Designing a minibinder against a Mormyridae galectin

How does a small protein grip exposed strands, where backbone groups need hydrogen-bond partners and greasy side chains lie among charged ones? That is the problem posed by this site, formed from the two ends of a galectin chain from Mormyridae.

Target sequence: MNLTMTGMPLKATKQLKITAIPNLDARRFMISVGHQENATALIFDVRFNHQGDLRVIILNSLRNGSYSTEKREKHFLFQEAKEFEITITFNREEFHVKIPDDYPVSFPNCFGDDQYSFIQVFGDINIKSFNIE

Starting binder: MRTKRYRVDLDGRVFELEVTGFTPEQRETYRRIARRFLEEVEEELGVDFDIDDDVLDGNFVIR

Predicted starting complex, target first:
């Protein structure tokens, strides 16, 4: 599935909470937060089994077609067919992502902005809720 | 006197709302329109969208 949202910006004073259920045969899903597809400050790429990566999370940013330095996180408690919640907050210096079970992952906010109006959820999941609170 | 645009696209099912020509005094009316839009999107897509009021009425885009 591919969900894109514009006009409802994630601000540094707010939390983005997404609940979803990975497909039984899920290979990968990704959450992107940025200004547009080619200007993405946070790429949060959850790989069950994708391009040789097994049960790892890859964080990156994308500016004008160029990826930054990826961060790999091996703490992986996502399960196929099991509902999860991800919470994303940030300030001008860092993104903070809570993954199952409330485990914190951080990534630099290299764009340094305090709001992002483009949000995408893509991959082998069924989305249940999308909250900015 | 501004334009605000909301867009939700799920697998090519596109929902858009564009609001133009309102004043800051009309902020509450604007929020009600945006809430109704999201309620319709929720019903059609089967996805819960819970978006705070100050996110819905924050930024204006001129088109």
């Amino acid at each position: 599935m591919n969900l894109t949202m514009t006009g409802m910006p994630l601000k540094a004073t707010k939390q983005l909470k997404i609940t979803a259920i990975p497909n039984l045969d899920a290979r990968r899903f990704m959450i992107s937060v940025g200004h547009q597809e080619n200007a993405t400050a946070l790429i949060f790429d959850v790989r069950f089994n994708h391009q040789g990566d097994l049960r790892v999370i890859i964080l990156n940013s994308l500016r004008n077609g160029s990826y930054s330095t990826e961060k790999r996180e091996k703490h992986f408690l996502f399960q196929e067919a099991k509902e999860f919640e991800i919470t994303i907050t940030f300030n001008r210096e860092e993104f903070h992502v809570k993954i199952p079970d409330d485990y914190p992952v951080s990534f630099p906010n290299c764009f340094g902005d305090d709001q992002y109006s483009f949000i995408q959820v893509f991959g082998d999941i069924n989305i249940k809720s999308f909250n900015i609170e | 006197m501004r334009t605000k645009r909301y867009r939700v696209d799920l697998d090519g099912r596109v929902f858009e709302l564009e609001v133009t020509g309102f004043t800051p005094e009309q902020r509450e009316t604007y929020r009600r329109i945006a809430r109704r839009f999201l309620e319709e999107v929720e019903e059609e897509l089967g996805v819960d969208f819970d978006i705070d009021d100050d996110v819905l009425d924050g930024n204006f885009v001129i088109r």

Every structure and outcome here comes from prediction, and nothing has been measured at the bench. Each trial is compared with the working design, initially the starting binder, which changes only when a variant is favored. Residues belong to the binder unless marked as the target's.

1. D9, in the first strand, pairs its backbone with target T4, while loop residue N59 grazes target Q115. What do D9E and N59E do together? The calculation is indifferent. E9 keeps the pairing and E59 finds no steady partner, so these side chains probably contribute little.

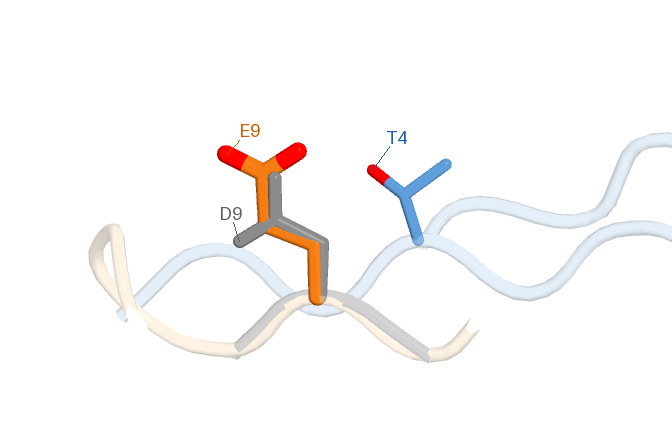
D9E beside target T4, with the old side chain gray, the new one orange and target residues blue. The close-ups each come from a single predicted structure, whose polar contacts are dashed; the description keeps to bonds found in a majority of the models.

2. Loop residue G58 only brushes target K11. How does G58S fare? It is favored by the calculation and enters the working design. Serine packs against target P9 and hydrogen-bonds to target K11, suggesting that a small polar side chain suits this spot.

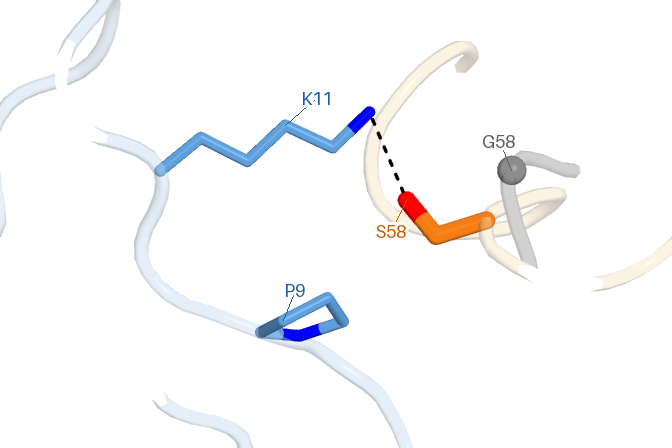
G58S with target P9 and K11.

3. K4, in the first strand, hydrogen-bonds to the backbone of target G7. D50, in the third, pairs with target F130 and I132 and lies near the like-charged target E133. What follows from K4R with D50I? The calculation disfavors the pair. R4 has no steady contact, while I50 keeps the pairing and packs on target N131 and E133. Isoleucine may suit these polar neighbors poorly, but this trial cannot separate the replacements.

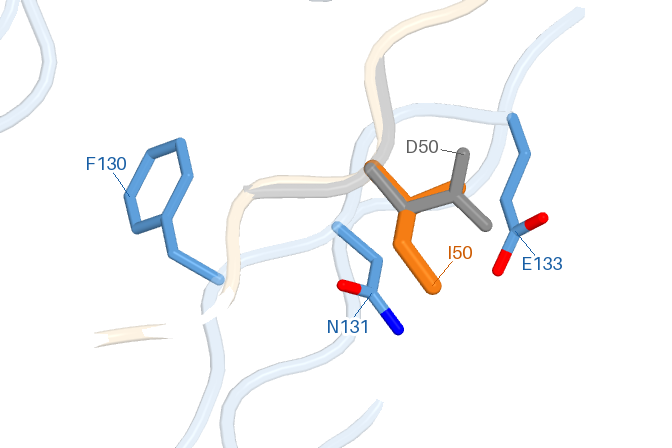
D50I with target F130, N131 and E133.

4. In the first strand, Y6 skims target T6, G7 and M8, and L10 packs on target M1 and L3. What happens with Y6D and L10R? They are strongly disfavored, and the calculation cannot place the binder reliably. Putting charges beside greasy target side chains is a plausible cause, though either replacement could be responsible.

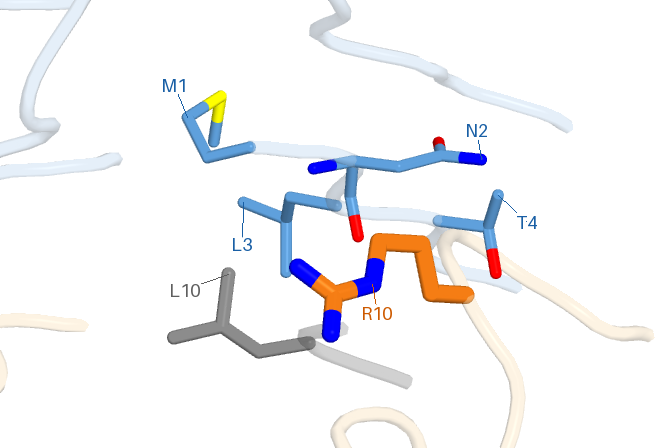
L10R laid onto the earlier design's pose, with target M1, N2, L3 and T4.

5. V55, in the second helix, nestles among target M8, P9, K14 and I132. What does V55F bring? The calculation disfavors it heavily. Phenylalanine keeps only target M8 and P9, and I51 loses target M8. The ring is probably too large for the space valine fills.

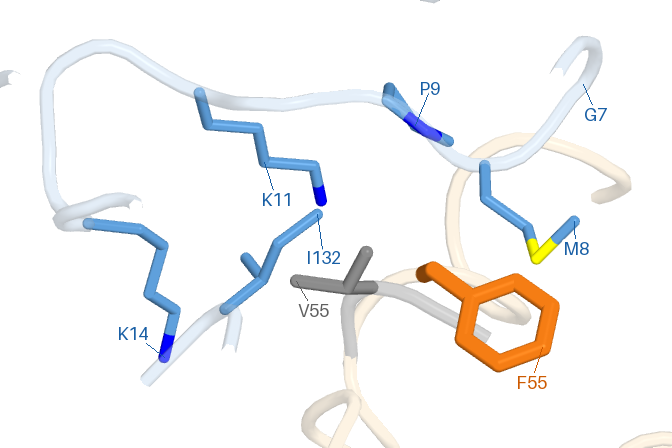
V55F with target M8, P9, K14 and I132.

6. K4 rests on target G7 and bonds to its backbone. What does K4R do alone? The calculation finds little difference. Arginine makes no steady contact, so that bond seems dispensable, and the setback in trial 3 points toward D50I or the combination.

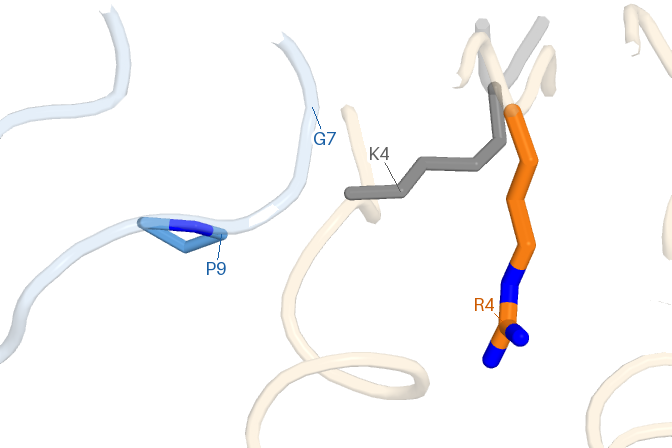
K4R with target G7 and P9.

7. D54, in the second helix, forms a backbone hydrogen bond to target K11 and a salt bridge with target K14, next to V55 in its largely greasy niche. How do D54E and V55N fare? The pair is strongly disfavored by the calculation. E54 keeps those links, but N55 packs only on target I132, and S58 loses its bond to target K11. Lost hydrophobic packing is a likely cause, although V55N is not isolated.

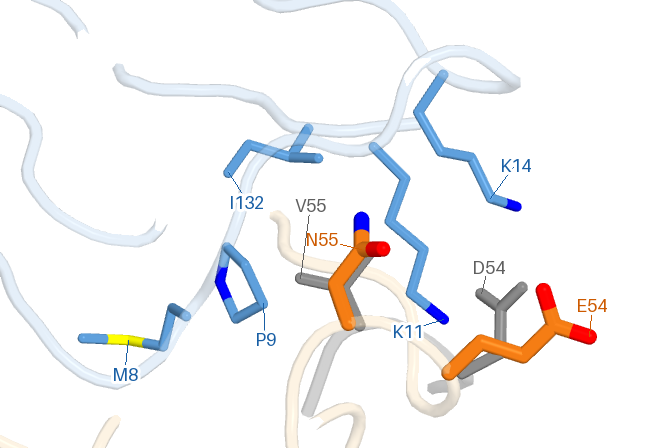
V55N and D54E with target M8, P9, K11, K14 and I132.

8. Loop residue D52 salt-bridges target K14, packs on it and on target E133, and pairs with the backbone of target I132. What is the effect of D52N? The calculation disfavors it. Only the backbone pairing survives. Since asparagine is similar in size, the missing negative charge probably explains the result.

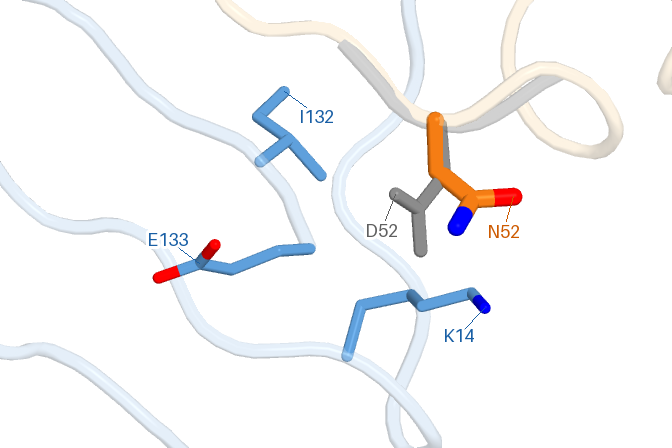
D52N with target K14, I132 and E133.

9. S58 touches target P9 and hydrogen-bonds to target K11. What about S58F? This replacement is disfavored. Phenylalanine has no steady target contact, and L38 loses target M8. The ring lacks serine's hydroxyl, and its bulk may also shift the binder.

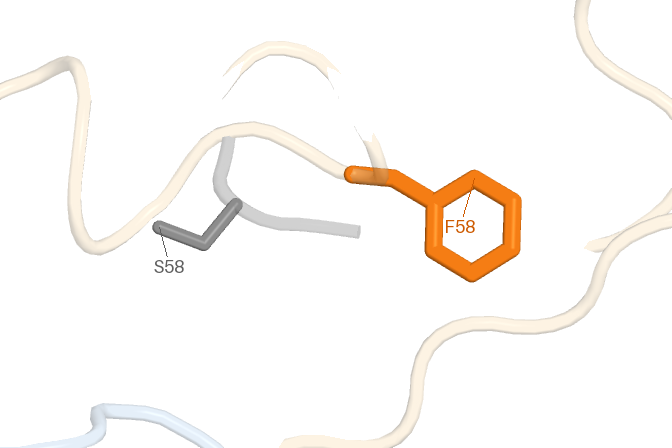
S58F, with the old binder laid onto the new pose and no target residue near enough to draw.

10. Loop residue V47 packs on target I127, while D50 lies against target N131, near the acidic target E133. How do V47I and D50N perform? The calculation favors them, and both join the working design. I47 also reaches target S129. N50 keeps the strand pairing, hydrogen-bonds to target N131 and removes the like-charge encounter. Either replacement may help, but D50I also removed that charge, so staying polar may matter.

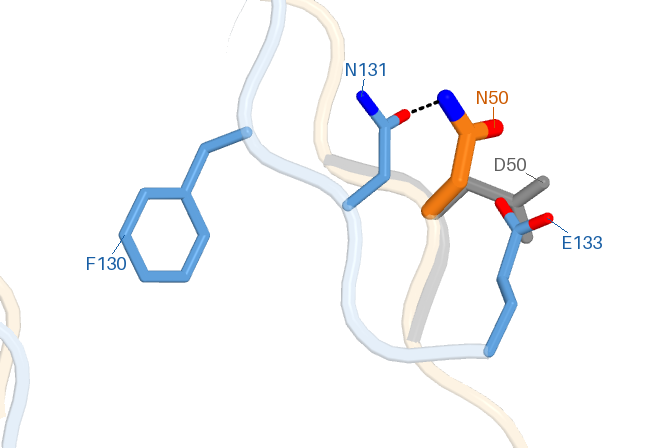
D50N with target F130, N131 and E133.

11. F49, in the third strand, lies against target M5 and F130. What does F49L change? The calculation rates it about level. Leucine only grazes those residues, and L56 loses target M8. The contacts do not explain why this costs so little.

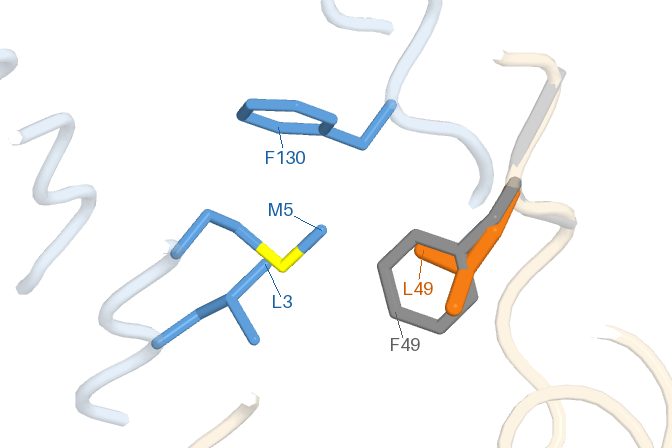
F49L with target L3, M5 and F130.

12. L10 covers target M1 and L3. How does L10M compare? The outcome is essentially unchanged. Methionine covers the same residues, suggesting that another flexible hydrophobic side chain serves equally well.

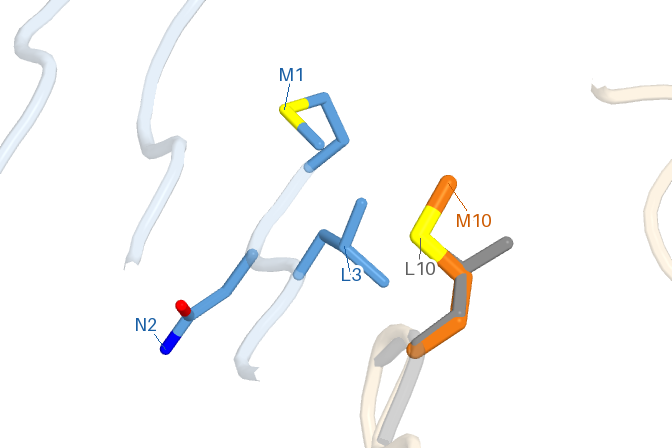
L10M with target M1, N2 and L3.

13. Loop residue D11 touches target M1 and bonds to the backbone of target N2 through its own backbone and side chain. D54 engages target K11 and K14. What comes of D11E with D54E? Together they are disfavored by the calculation. E11 loses the side-chain bond, and E54 salt-bridges both lysines but loses the backbone bond to target K11. Aspartate's shorter reach may fit better at either position.

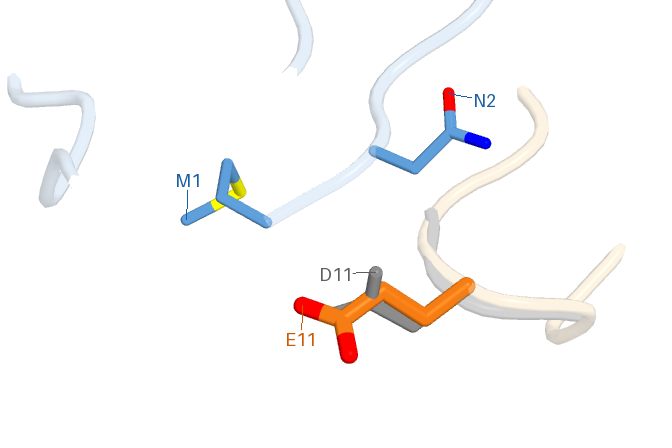
D11E with target M1 and N2.

14. D48, in the third strand, pairs with target K128 and F130 and packs on target S129. What does D48Q do? It is neutral in the calculation. Glutamine keeps these contacts, which suggests that they do not need an acid.

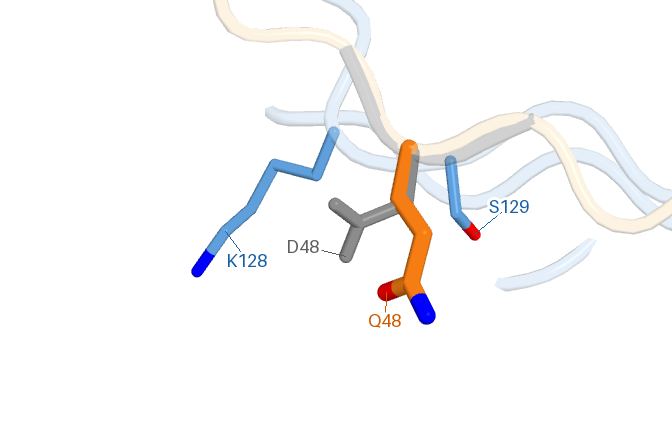
D48Q with target K128 and S129.

15. L38, in the first helix, packs on target M8. How does L38F turn out? The calculation disfavors it. F38 still touches target M8, but I51 loses its packing on target F130 and I132, so the ring may crowd the neighboring interface.

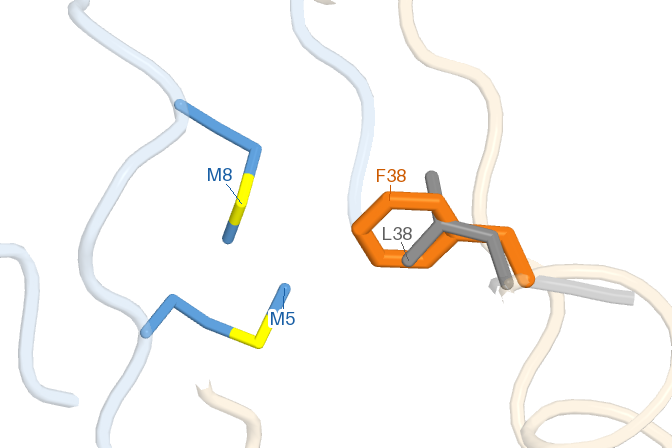
L38F with target M5 and M8.

16. D48 pairs with the target strand beside target S129, and L56, in the second helix, packs on target M8. What happens with D48L and L56N? The variant is disfavored. L48 keeps the old contacts, whereas N56 leaves target M8 and merely brushes target K11. Uncovering the methionine may contribute, but trial 11 lost that contact at little cost, and neither replacement is isolated.

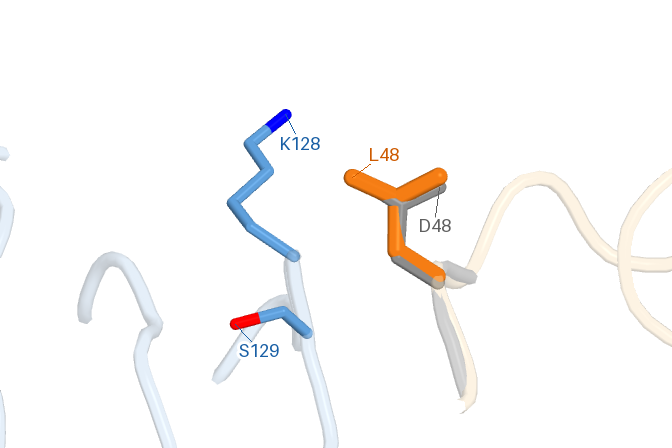
D48L with target K128 and S129.

17. In the working design, Y6 now packs on target M8. What is the result of Y6L? It is favored by the calculation and carried forward. Leucine packs on target G7 as well as M8, so a smaller aliphatic side chain seems to fit this loop more closely.

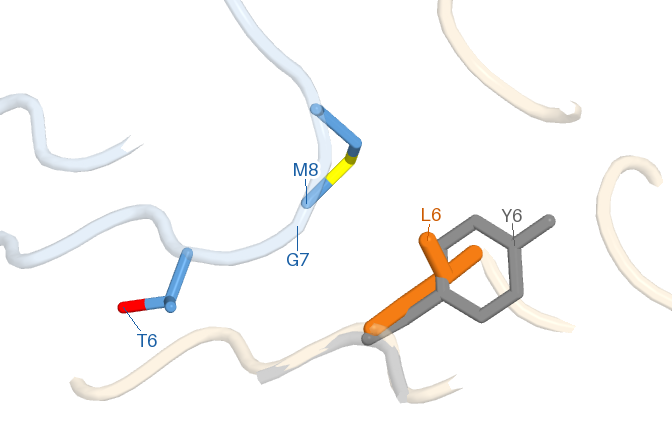
Y6L with target T6, G7 and M8.

18. F49 now touches target L3, M5 and F130, while S58 contacts target P9 and K11. How do F49I and S58A fare? The calculation disfavors the combination. I49 keeps only target M5, and A58 keeps target P9 but loses the hydrogen bond. Since F49L was tolerated, the missing hydroxyl is a reasonable suspect, though isoleucine's branching could also matter.

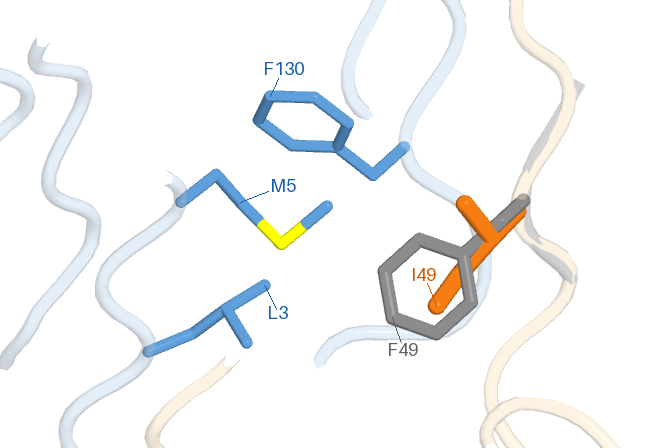
F49I with target L3, M5 and F130.

19. R7, in the first strand, pairs its backbone with target T6, and D54 links to target K11 and K14. What do R7N and D54E yield? They are disfavored by the calculation. All those links persist, so the contacts offer no clear explanation. Every variant containing D54E is disfavored, but it never appears alone.

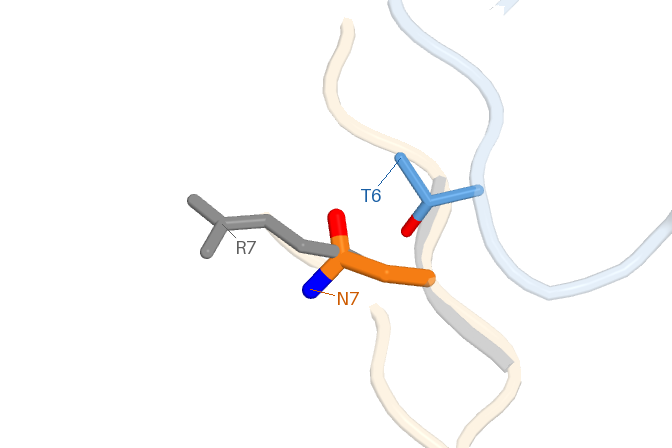
R7N with target T6.

The best design comes from trial 17. It carries Y6L, V47I, D50N and G58S, and its confidently predicted interface is strongly favored over the starting one.

Final binder: MRTKRLRVDLDGRVFELEVTGFTPEQRETYRRIARRFLEEVEEELGIDFNIDDDVLDSNFVIR

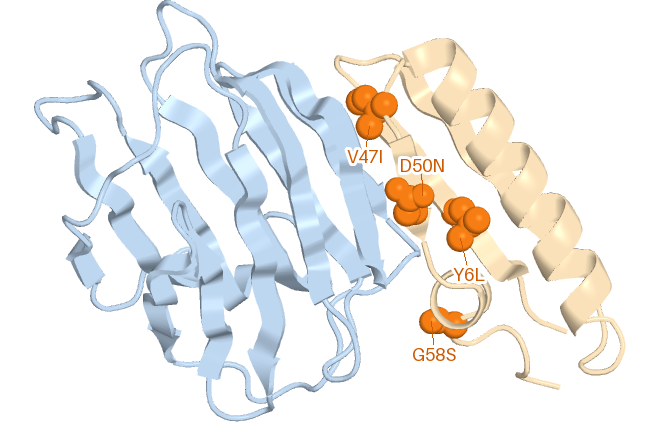
The final complex, with the target pale blue, the binder pale orange and side chains that differ from the start as orange spheres.

The predictions favor a binder that pairs backbones with both target segments: R7, D9 and D11 along target N2 to T6, and positions 48, 50 and 52 along target K128 to I132. Hydrophobic side chains fill in around this frame, with L6, L38, I51, V55 and L56 gathered at target M8, V8 and F49 over target M5, and leucine or methionine at 10 over target M1 and L3. At the edges, the calculation favors aspartate at 52 for target K14, serine at 58 for target P9 and K11, and, as a pair, I47 with the neutral, polar N50.

The predictions argue against phenylalanine at 38, 55 or 58, and against removing the charge at 52. Evidence from paired replacements also cautions against charges at 6 and 10, asparagine at 55 or 56, isoleucine at 50, and lengthening the aspartates at 11 and 54.